User: The target is chloramphenicol phosphotransferase from Lachnospiraceae, possibly a single domain of it: MKRGKVIFLNGVSSSGKTTLAWKIQDLAKEPYYQISQDMFCEIWPGQFWTIMPEKIFNHTMSLMYSTVRMFVDKGENVVLDHVLLCDEKLKSDNGEATLQEFKEIMNDVKVLYVKVECPIEELQRREKLRGNREVGLAESQIELLNPQHDYDIVINTYNDNTEVSAKRILELIGHE
The starting design is a 63-residue minibinder: RPLIAMDNVQYAMRKFLKAYDEDPSLRYADFEPPQASGDGSTAVVRVWKDAEGDLLLEIVELR

Co-folded model of the target and the binder:
């Protein structure tokens, strides 16, 4: 049975991951379903997460990974839109352990790991256009992404053309 | 549906830990996260550390 493939997009908020994911979907010769951290964070049981948010977040990410695996096992390809951070001070940002969990769940699945970068000044401009009350979310995250060697490819959404980047990603993961 | 995006929750926790590093006698801190929720509402959140060292968060005001 043909198993689906995964494009793992990791980058900070406002880094352009969603636009890149849509371009990947548009250019792919077979369907890619988008699954995102934001989707899973919006279905949280609001009254309970305000007590122990780190535990709720970690469990929710584990559920997302299991969902991605279910798509893959049914032969569906996935582009995963993620903000995975490595902050030793937060239990919810233990990106090494969380990335290892994902890799174990996907141990026999073809995954392309993509780091999505954007310069801090451009991230701040994008936050203002989004109508944020205060600029600062992406700045707080940018140094917390996993190091470059954890990824198969690094994309810069400020310097790189999105169509070219999507084509490179699709070439690397293959269409067979 | 969450009243505050998780990125904003993590932002508030990181800001509290930074303040706590500077003043370990700090019992709690209140923050207004940098972005509104999806329905345009905003919140003031309180962050503190319990006796076990776990971070806790609650919403203390909705706007």
């Amino acid at each position: 049975m043909k198993r689906g493939k995964v494009i793992f997009l990791n980058g900070v908020s406002s880094s352009g991951k969603t636009t890149l994911a849509w371009k990947i979907q548009d250019l792919a010769k077979e369907p890619y379903y988008q699954i995102s951290q934001d989707m899973f964070c919006e279905i949280w049981p609001g009254q309970f997460w305000t007590i122990m948010p780190e535990k709720i977040f970690n469990h929710t990410m584990s559920l997302m990974y299991s969902t991605v695996r279910m798509f893959v096992d049914k032969g569906e390809n996935v582009v995963l839109d993620h903000v995975l951070l490595c902050d030793e001070k937060l239990k919810s940002d233990n990106g090494e352990a969380t990335l290892q969990e994902f890799k174990e769940i996907m141990n026999d699945v073809k995954v392309l790991y993509v780091k999505v970068e954007c310069p801090i000044e451009e991230l701040q401009r994008r936050e203002k256009l989004r109508g944020n009350r205060e600029v600062g979310l992406a700045e707080s995250q940018i140094e917390l992404l996993n190091p470059q060697h954890d990824y198969d490819i690094v994309i810069n959404t400020y310097n790189d053309n999105t169509e070219v980047s999507a084509k490179r990603i699709l070439e690397l993961i293959g269409h067979e | 549906r969450p009243l505050i995006a998780m990125d904003n929750v993590q932002y508030a926790m990181r800001k509290f830990l930074k303040a706590y590093d500077e003043d370990p006698s700090l019992r709690y801190a209140d923050f207004e996260p940098p972005q509104a929720s999806g329905d345009g509402s905003t919140a003031v959140v309180r962050v503190w550390k319990d006796a076990e060292g776990d971070l806790l968060l609650e919403i203390v005001e909705l706007r």
All structures and binding outcomes discussed here are computed, not measured.
Take M13P first. M13 is on the binder's helix 1, and the model can't place the reference reliably on the target, so its contacts are unknown. Could M13P cost the binder some of its grip on the target?

Expert: Yes, the predicted grip loosens, and M13 stays. The mutant has no reliable placement either, so no contacts explain the result. Proline fits poorly inside a helix, which is a plausible reason.

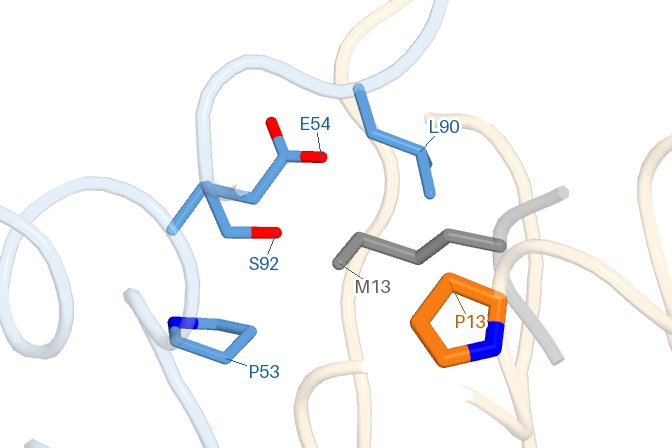
M13P on the binder, with the old side chain in gray, the new one in orange and target residues P53, E54, L90 and S92 in blue. The close-ups each come from a single predicted structure, whose polar contacts are dashed; only those that persist from model to model count as bonds in the text.

User: Next, a double mutant: T42G on strand 2 and E58L on strand 3. The contacts of T42 and E58 are just as uncertain. Does the pair leave binding intact?

Expert: No, it is predicted to impair binding, so both old residues stay. The pose remains unreliable, and the two mutations can't be separated. One possible factor is glycine's flexibility, which tends to weaken a strand.

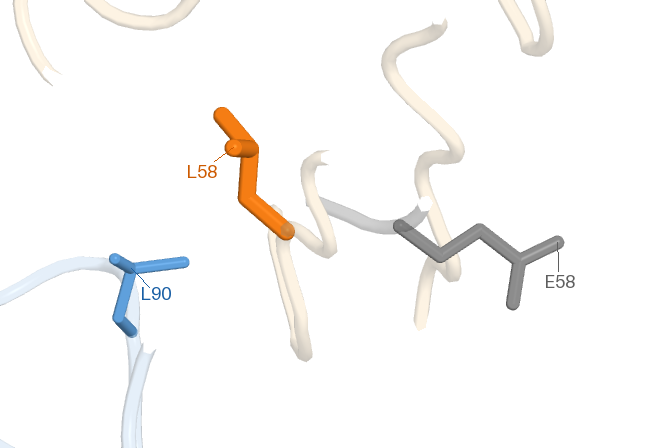
E58L, with the old binder laid onto the new pose and target residue L90 shown.

User: Now three mutations together: I4V in the loop before helix 1, plus Q10A and M13Q on the helix. Again, the old contacts can't be read. I'd welcome your opinion on whether the trio pushes the affinity of the binder up or down.

Expert: Down, by prediction, and the reference is unchanged. There is still no trustworthy pose. M13Q swaps an oily side chain for a polar one, which may hurt, but nothing here isolates it from the other two.

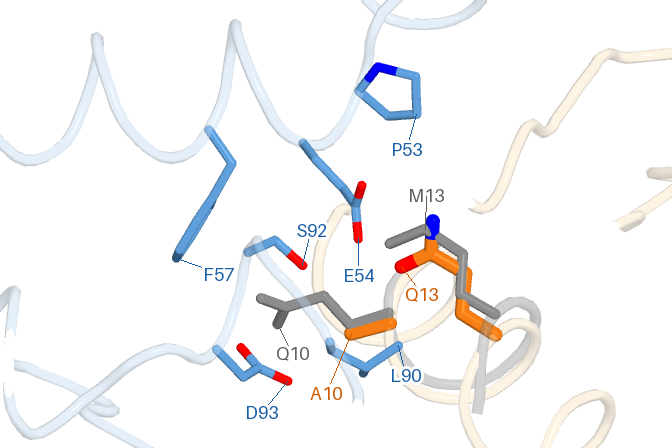
M13Q and Q10A, with target residues P53, E54, F57, L90, S92 and D93.

User: Consider A5H. A5 is in the loop leading into helix 1, its contacts also unknown. What's the likely effect of A5H?

Expert: Likely a gain in binding, according to the model, so H5 enters the reference. Position 5 now has a readable role: H5 hydrogen-bonds to the target's D38 and R133 and rests against R133. Histidine probably helps by offering a polar aromatic ring where alanine has only a methyl group.

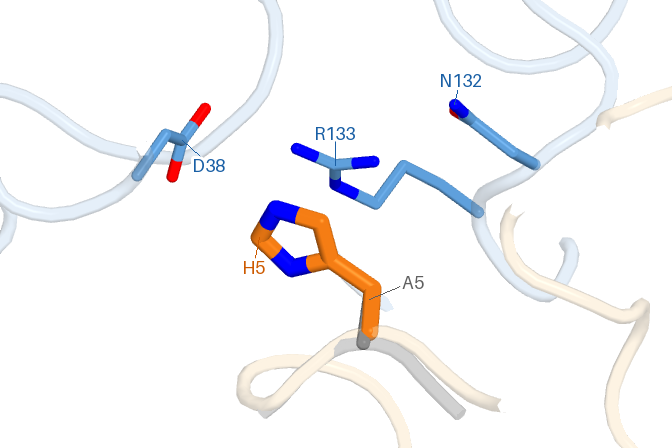
A5H beside target residues D38, N132 and R133.

User: With H5 in place, A36, in a loop, uses its backbone to hydrogen-bond the target's N132. Does A36L undermine what the reference already does well against the target?

Expert: No, it keeps pace: predicted binding is about the same, and A36 is kept. L36 makes the same backbone hydrogen bond to N132, which may be why the larger side chain matters so little. Elsewhere, the binder's P2 loses its contact with target E42.

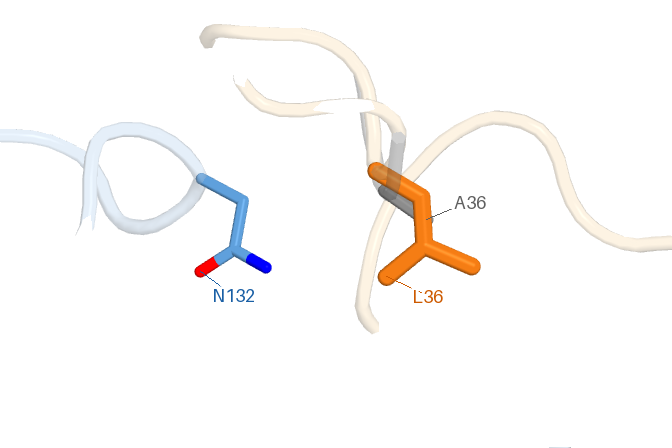
A36L next to target residue N132.

User: What about N8Q with A36H? The side chain of N8, on helix 1, hydrogen-bonds to the backbone of target N132 and E134 and lies against R133. A36 has the backbone bond you just described. What happens to binding in this double mutant?

Expert: It likely goes down, and by a lot, so N8 and A36 remain. The model loses its confident placement, leaving no new contacts to read. Glutamine is longer than asparagine and may not fit the same hydrogen bonds, but A36H could share the blame.

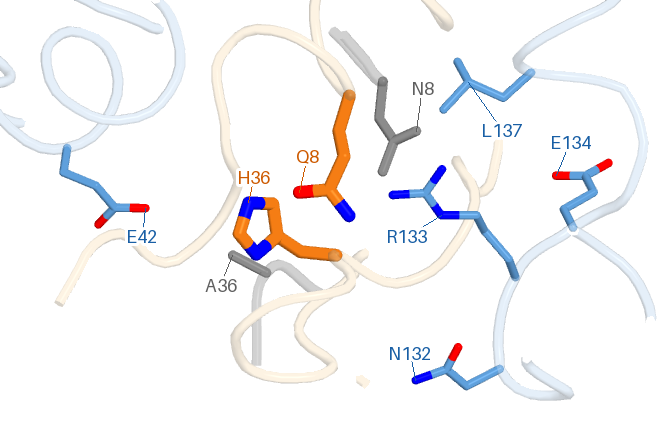
N8Q and A36H, with target residues E42, N132, R133, E134 and L137.

User: Back to position 13. In the current pose, M13 packs against the target's P53, E54 and L90. Could M13L cost the binder some of its grip?

Expert: No, the predicted grip tightens, and L13 joins the reference. The contacts don't explain it, since L13 keeps only P53 of the three. Leucine does stay hydrophobic and suits a helix, unlike the polar glutamine or the helix-breaking proline tried here before.

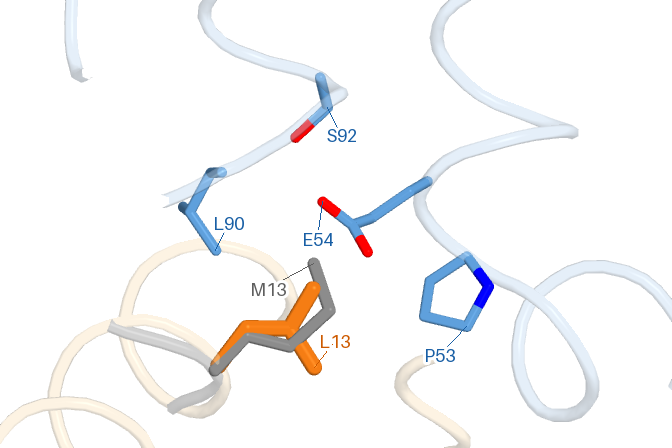
M13L near target residues P53, E54, L90 and S92.

User: Then H5K with D7R. H5 hydrogen-bonds to D38 and R133 and packs on R133. D7, on helix 1, forms a salt bridge with target R133 and touches L137, but sits close to D38, which has the same charge. Does this pair leave binding intact?

Expert: No, it is predicted to impair binding severely, so H5 and D7 stay. No dependable pose survives. Both mutations bring positive charge near the target's R133, itself positive, so repulsion is a reasonable suspect; the separate effects are unknown.

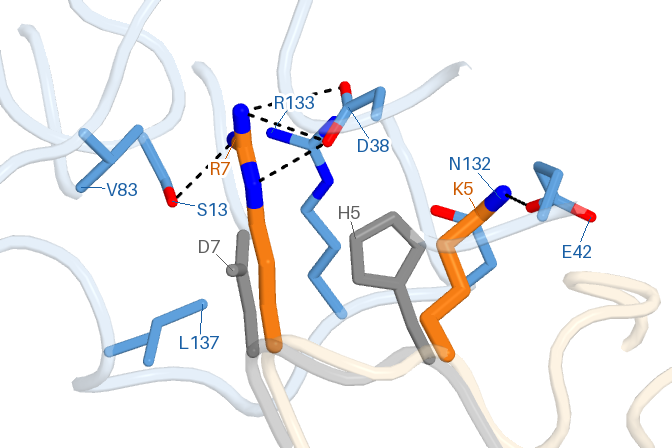
D7R and H5K, with target residues S13, D38, E42, V83, N132, R133 and L137.

User: And D7Q alone, giving up that salt bridge to R133 but also the negative charge near D38? I'd welcome your opinion on whether it pushes the affinity up or down.

Expert: Down, the model suggests, so D7 stays for now. Q7 still packs on L137 and gains a hydrogen bond to the target's Q141, while P2 picks up W44. Against that, V9 loses P53, and D54 and L56 both lose M52. The lost salt bridge may outweigh the new hydrogen bond in this version of the binder.

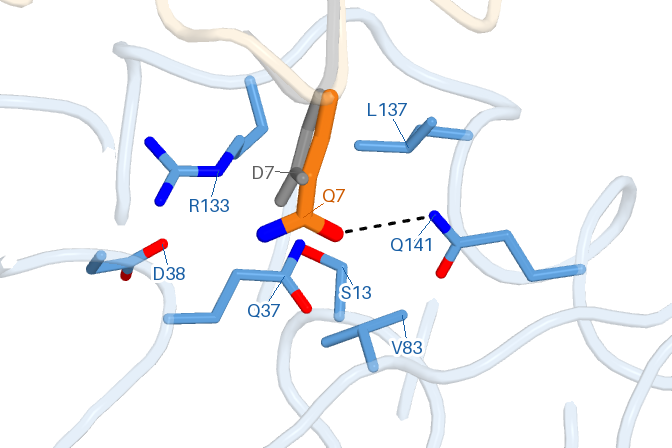
D7Q with target residues S13, Q37, D38, V83, R133, L137 and Q141.

User: Now H5Q by itself. H5 still bonds to D38 and R133 and packs on R133. What's the likely effect?

Expert: Likely a large loss in binding, as modelled, and H5 is retained. The confident pose disappears, so Q5 has no contacts to report. Glutamine can hydrogen-bond but has no aromatic ring to lay against R133, which may be what is missing.

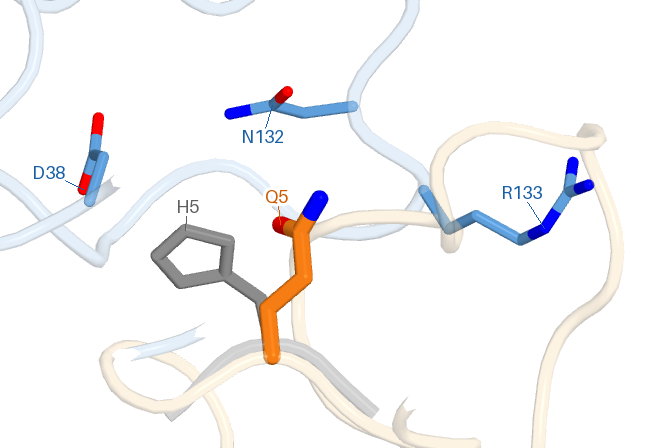
H5Q near target residues D38, N132 and R133.

User: Next, R14K plus P34A. R14, on helix 1, forms salt bridges with the target's D87 and D93 and packs on L90 and L144. P34, in a loop, packs on N132, R133 and E134. Does the pair undermine what the reference already does well?

Expert: Yes, it is predicted to undermine it badly, so R14 and P34 are kept. K14 holds on to D93 and L90 but loses D87 and L144. A34 swaps its packing for a backbone hydrogen bond to E134. Both positions give up contacts, so either could be responsible.

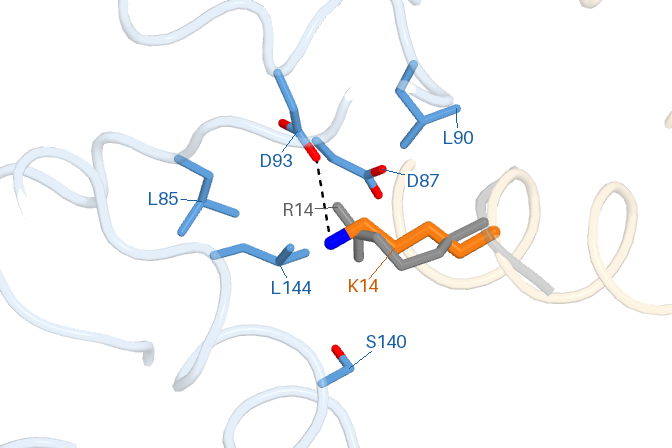
R14K with target residues L85, D87, L90, D93, S140 and L144.

User: What happens to binding in the Q10L mutant? Q10 packs on the target's F57 and hydrogen-bonds to S92 and D93.

Expert: It likely goes up, and L10 becomes part of the reference. The two hydrogen bonds vanish, but L10 still packs on F57, and L13 now reaches E54. A hydrophobic side chain probably suits aromatic F57 better than a polar one.

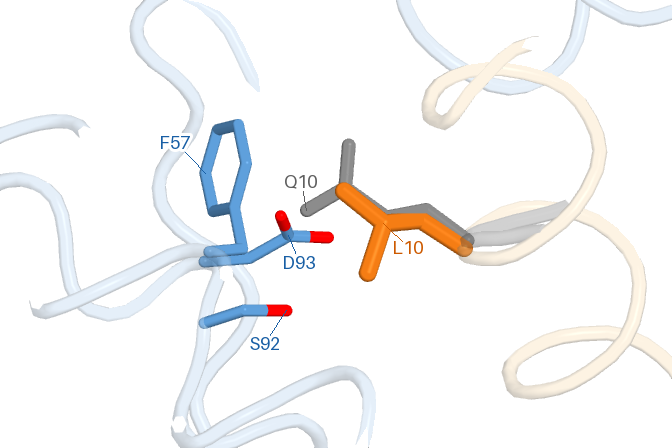
Q10L beside target residues F57, S92 and D93.

User: With L10 in place, H5 hydrogen-bonds to N132 and R133 and packs on both. Could H5Q cost the binder some of its grip in this new setting?

Expert: Yes, the predicted grip loosens greatly, and H5 stays. This time there is a pose to inspect: Q5 only grazes E42, N132 and R133. D7 gains a hydrogen bond to the target's S13, but L13 loses L90. The missing aromatic ring again seems a fair explanation.

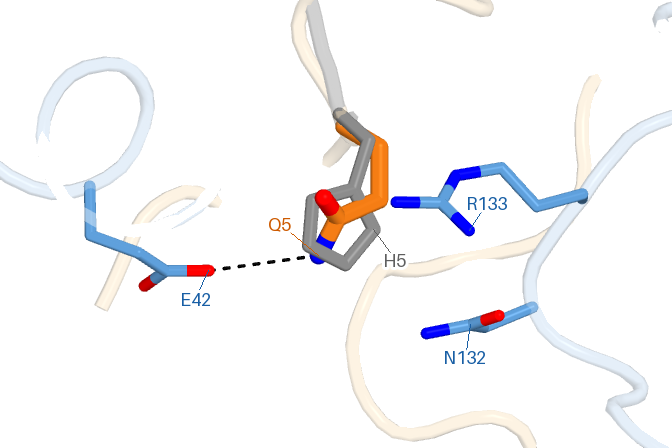
H5Q with target residues E42, N132 and R133.

User: P34 packs on the target's N132, R133 and E134. Does P34E leave binding intact?

Expert: No, it is predicted to impair binding heavily, so P34 remains. E34 makes only slight contact with G131, N132 and R133, and nearby H5 loses its hydrogen bond and packing on N132. The likely cost is proline's compact, nonpolar surface, which a charged side chain doesn't replace.

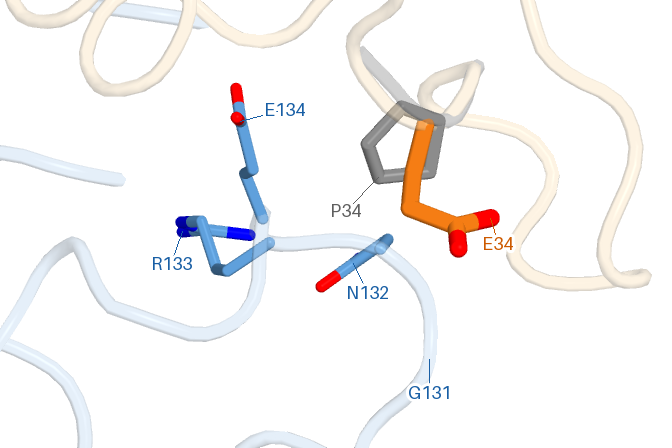
P34E with target residues G131, N132, R133 and E134.

User: Y11, on helix 1, packs on the target's E134, G136, L137 and S140, and its side chain hydrogen-bonds to the backbone of G136. I'd welcome your opinion on whether Y11R pushes the affinity up or down.

Expert: Down, and far down, in the model's view; Y11 stays. R11 gains a salt bridge with E134 and a hydrogen bond to the backbone of V135, but loses S140 and the bond to G136. Elsewhere, P2 loses E42, R14 loses D93 and D54 loses M52. The new charge pairing apparently doesn't make up for the lost aromatic ring.

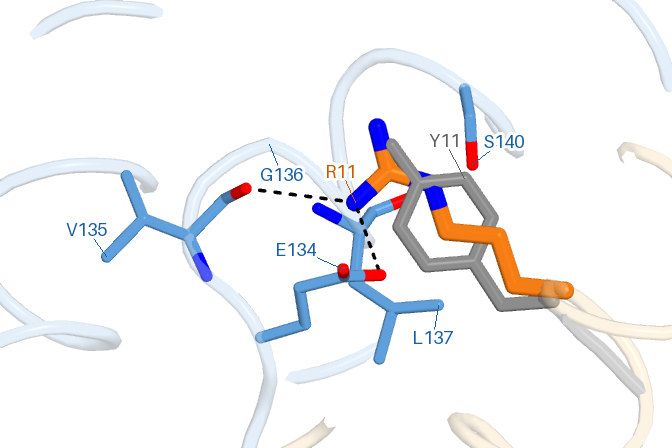
Y11R with target residues E134, V135, G136, L137 and S140.

User: Now a triple: D7Q, Q35S and E58T. D7 has its salt bridge to R133, its packing on L137 and its uneasy closeness to D38. Q35 lightly touches G131 and N132, and E58 lightly touches T50. What's the likely effect?

Expert: Likely a gain in binding, by prediction, so all three are carried forward. Q7 packs on L137 and hydrogen-bonds to Q141, S35 just grazes N132, and T58 hydrogen-bonds to T50. I59 also gains a backbone pairing with W49, and P2 moves from W49 to W44. On the other side, M6 loses W49 and D54 loses its salt bridge with K91. D7Q alone looked worse in an earlier reference, so its partners or the changed background may matter; the credit can't be divided.

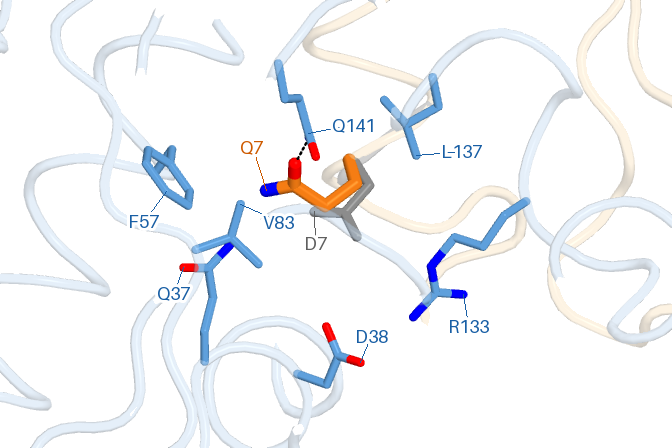
D7Q, from the triple mutant, with target residues Q37, D38, F57, V83, R133, L137 and Q141.

User: Next come V9I and L17M, both on helix 1. V9 packs on the target's P53, and L17 on K89 and L90. Does the pair undermine what the reference already does well?

Expert: No, it is predicted to build on it, and both mutations are kept. I9 still packs on P53, M17 keeps K89 but drops L90, and D54 regains its salt bridge with K91. That salt bridge may contribute, but these small changes don't clearly explain the gain or show which mutation drives it.

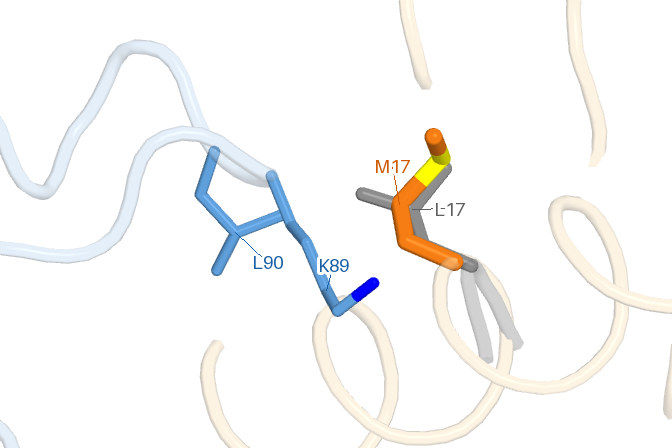
L17M with target residues K89 and L90.

User: Which design is the overall best, and what does it carry?

Expert: It is this last mutant, with A5H, D7Q, V9I, Q10L, M13L, L17M, Q35S and E58T. It is predicted to be far better than the start, and its interface is now modelled with confidence. Its sequence is: RPLIHMQNILYALRKFMKAYDEDPSLRYADFEPPSASGDGSTAVVRVWKDAEGDLLLTIVELR

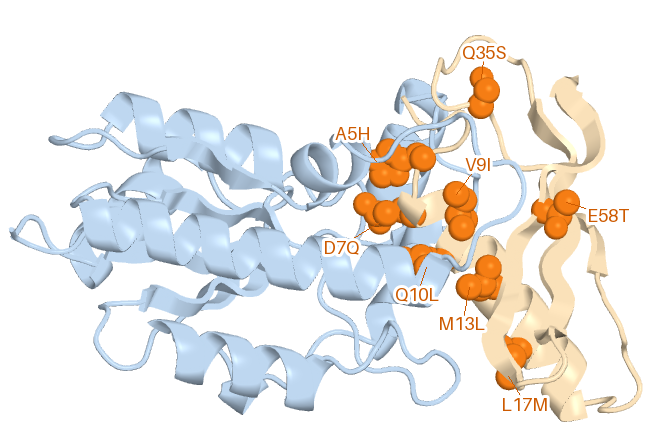
The whole final complex, with the target in pale blue, the binder in pale orange and the side chains that differ from the start as orange spheres.

User: So what does this target want from a binder?

Expert: The predictions favor three things.

First, a close fit around the target's N132 to S140. Histidine at 5 beats alanine, and glutamine fails there twice. Proline at 34 and tyrosine at 11 also look important: P34E and Y11R are each predicted to be very costly. N8 reaches the backbone of N132 and E134 and is best kept, though N8Q was only tried alongside A36H. Position 36 works through its backbone, and leucine is tolerated there.

Second, a hydrophobic helix face toward P53, F57 and L90. Leucine is favored at 10 and 13, and isoleucine at 9 fits the pattern, though its own effect is unproven. Avoid proline at 13, and be wary of polar side chains there.

Third, charges that match their surroundings. R14 faces the acidic D87 and D93, and lysine looks like a weaker substitute, though P34A clouds that test. D54 pairs with K55 and K91, D21 with K89, and R1 with E42. Extra positive charge near R133 looks risky. Position 7 is less settled: glutamine lost alone but won in company.

Along the binder's last strand, L57 and I59 pair through their backbones with I51 and W49, while T58 hydrogen-bonds to T50. Keeping that edge intact seems sensible, although no mutation tested it on its own.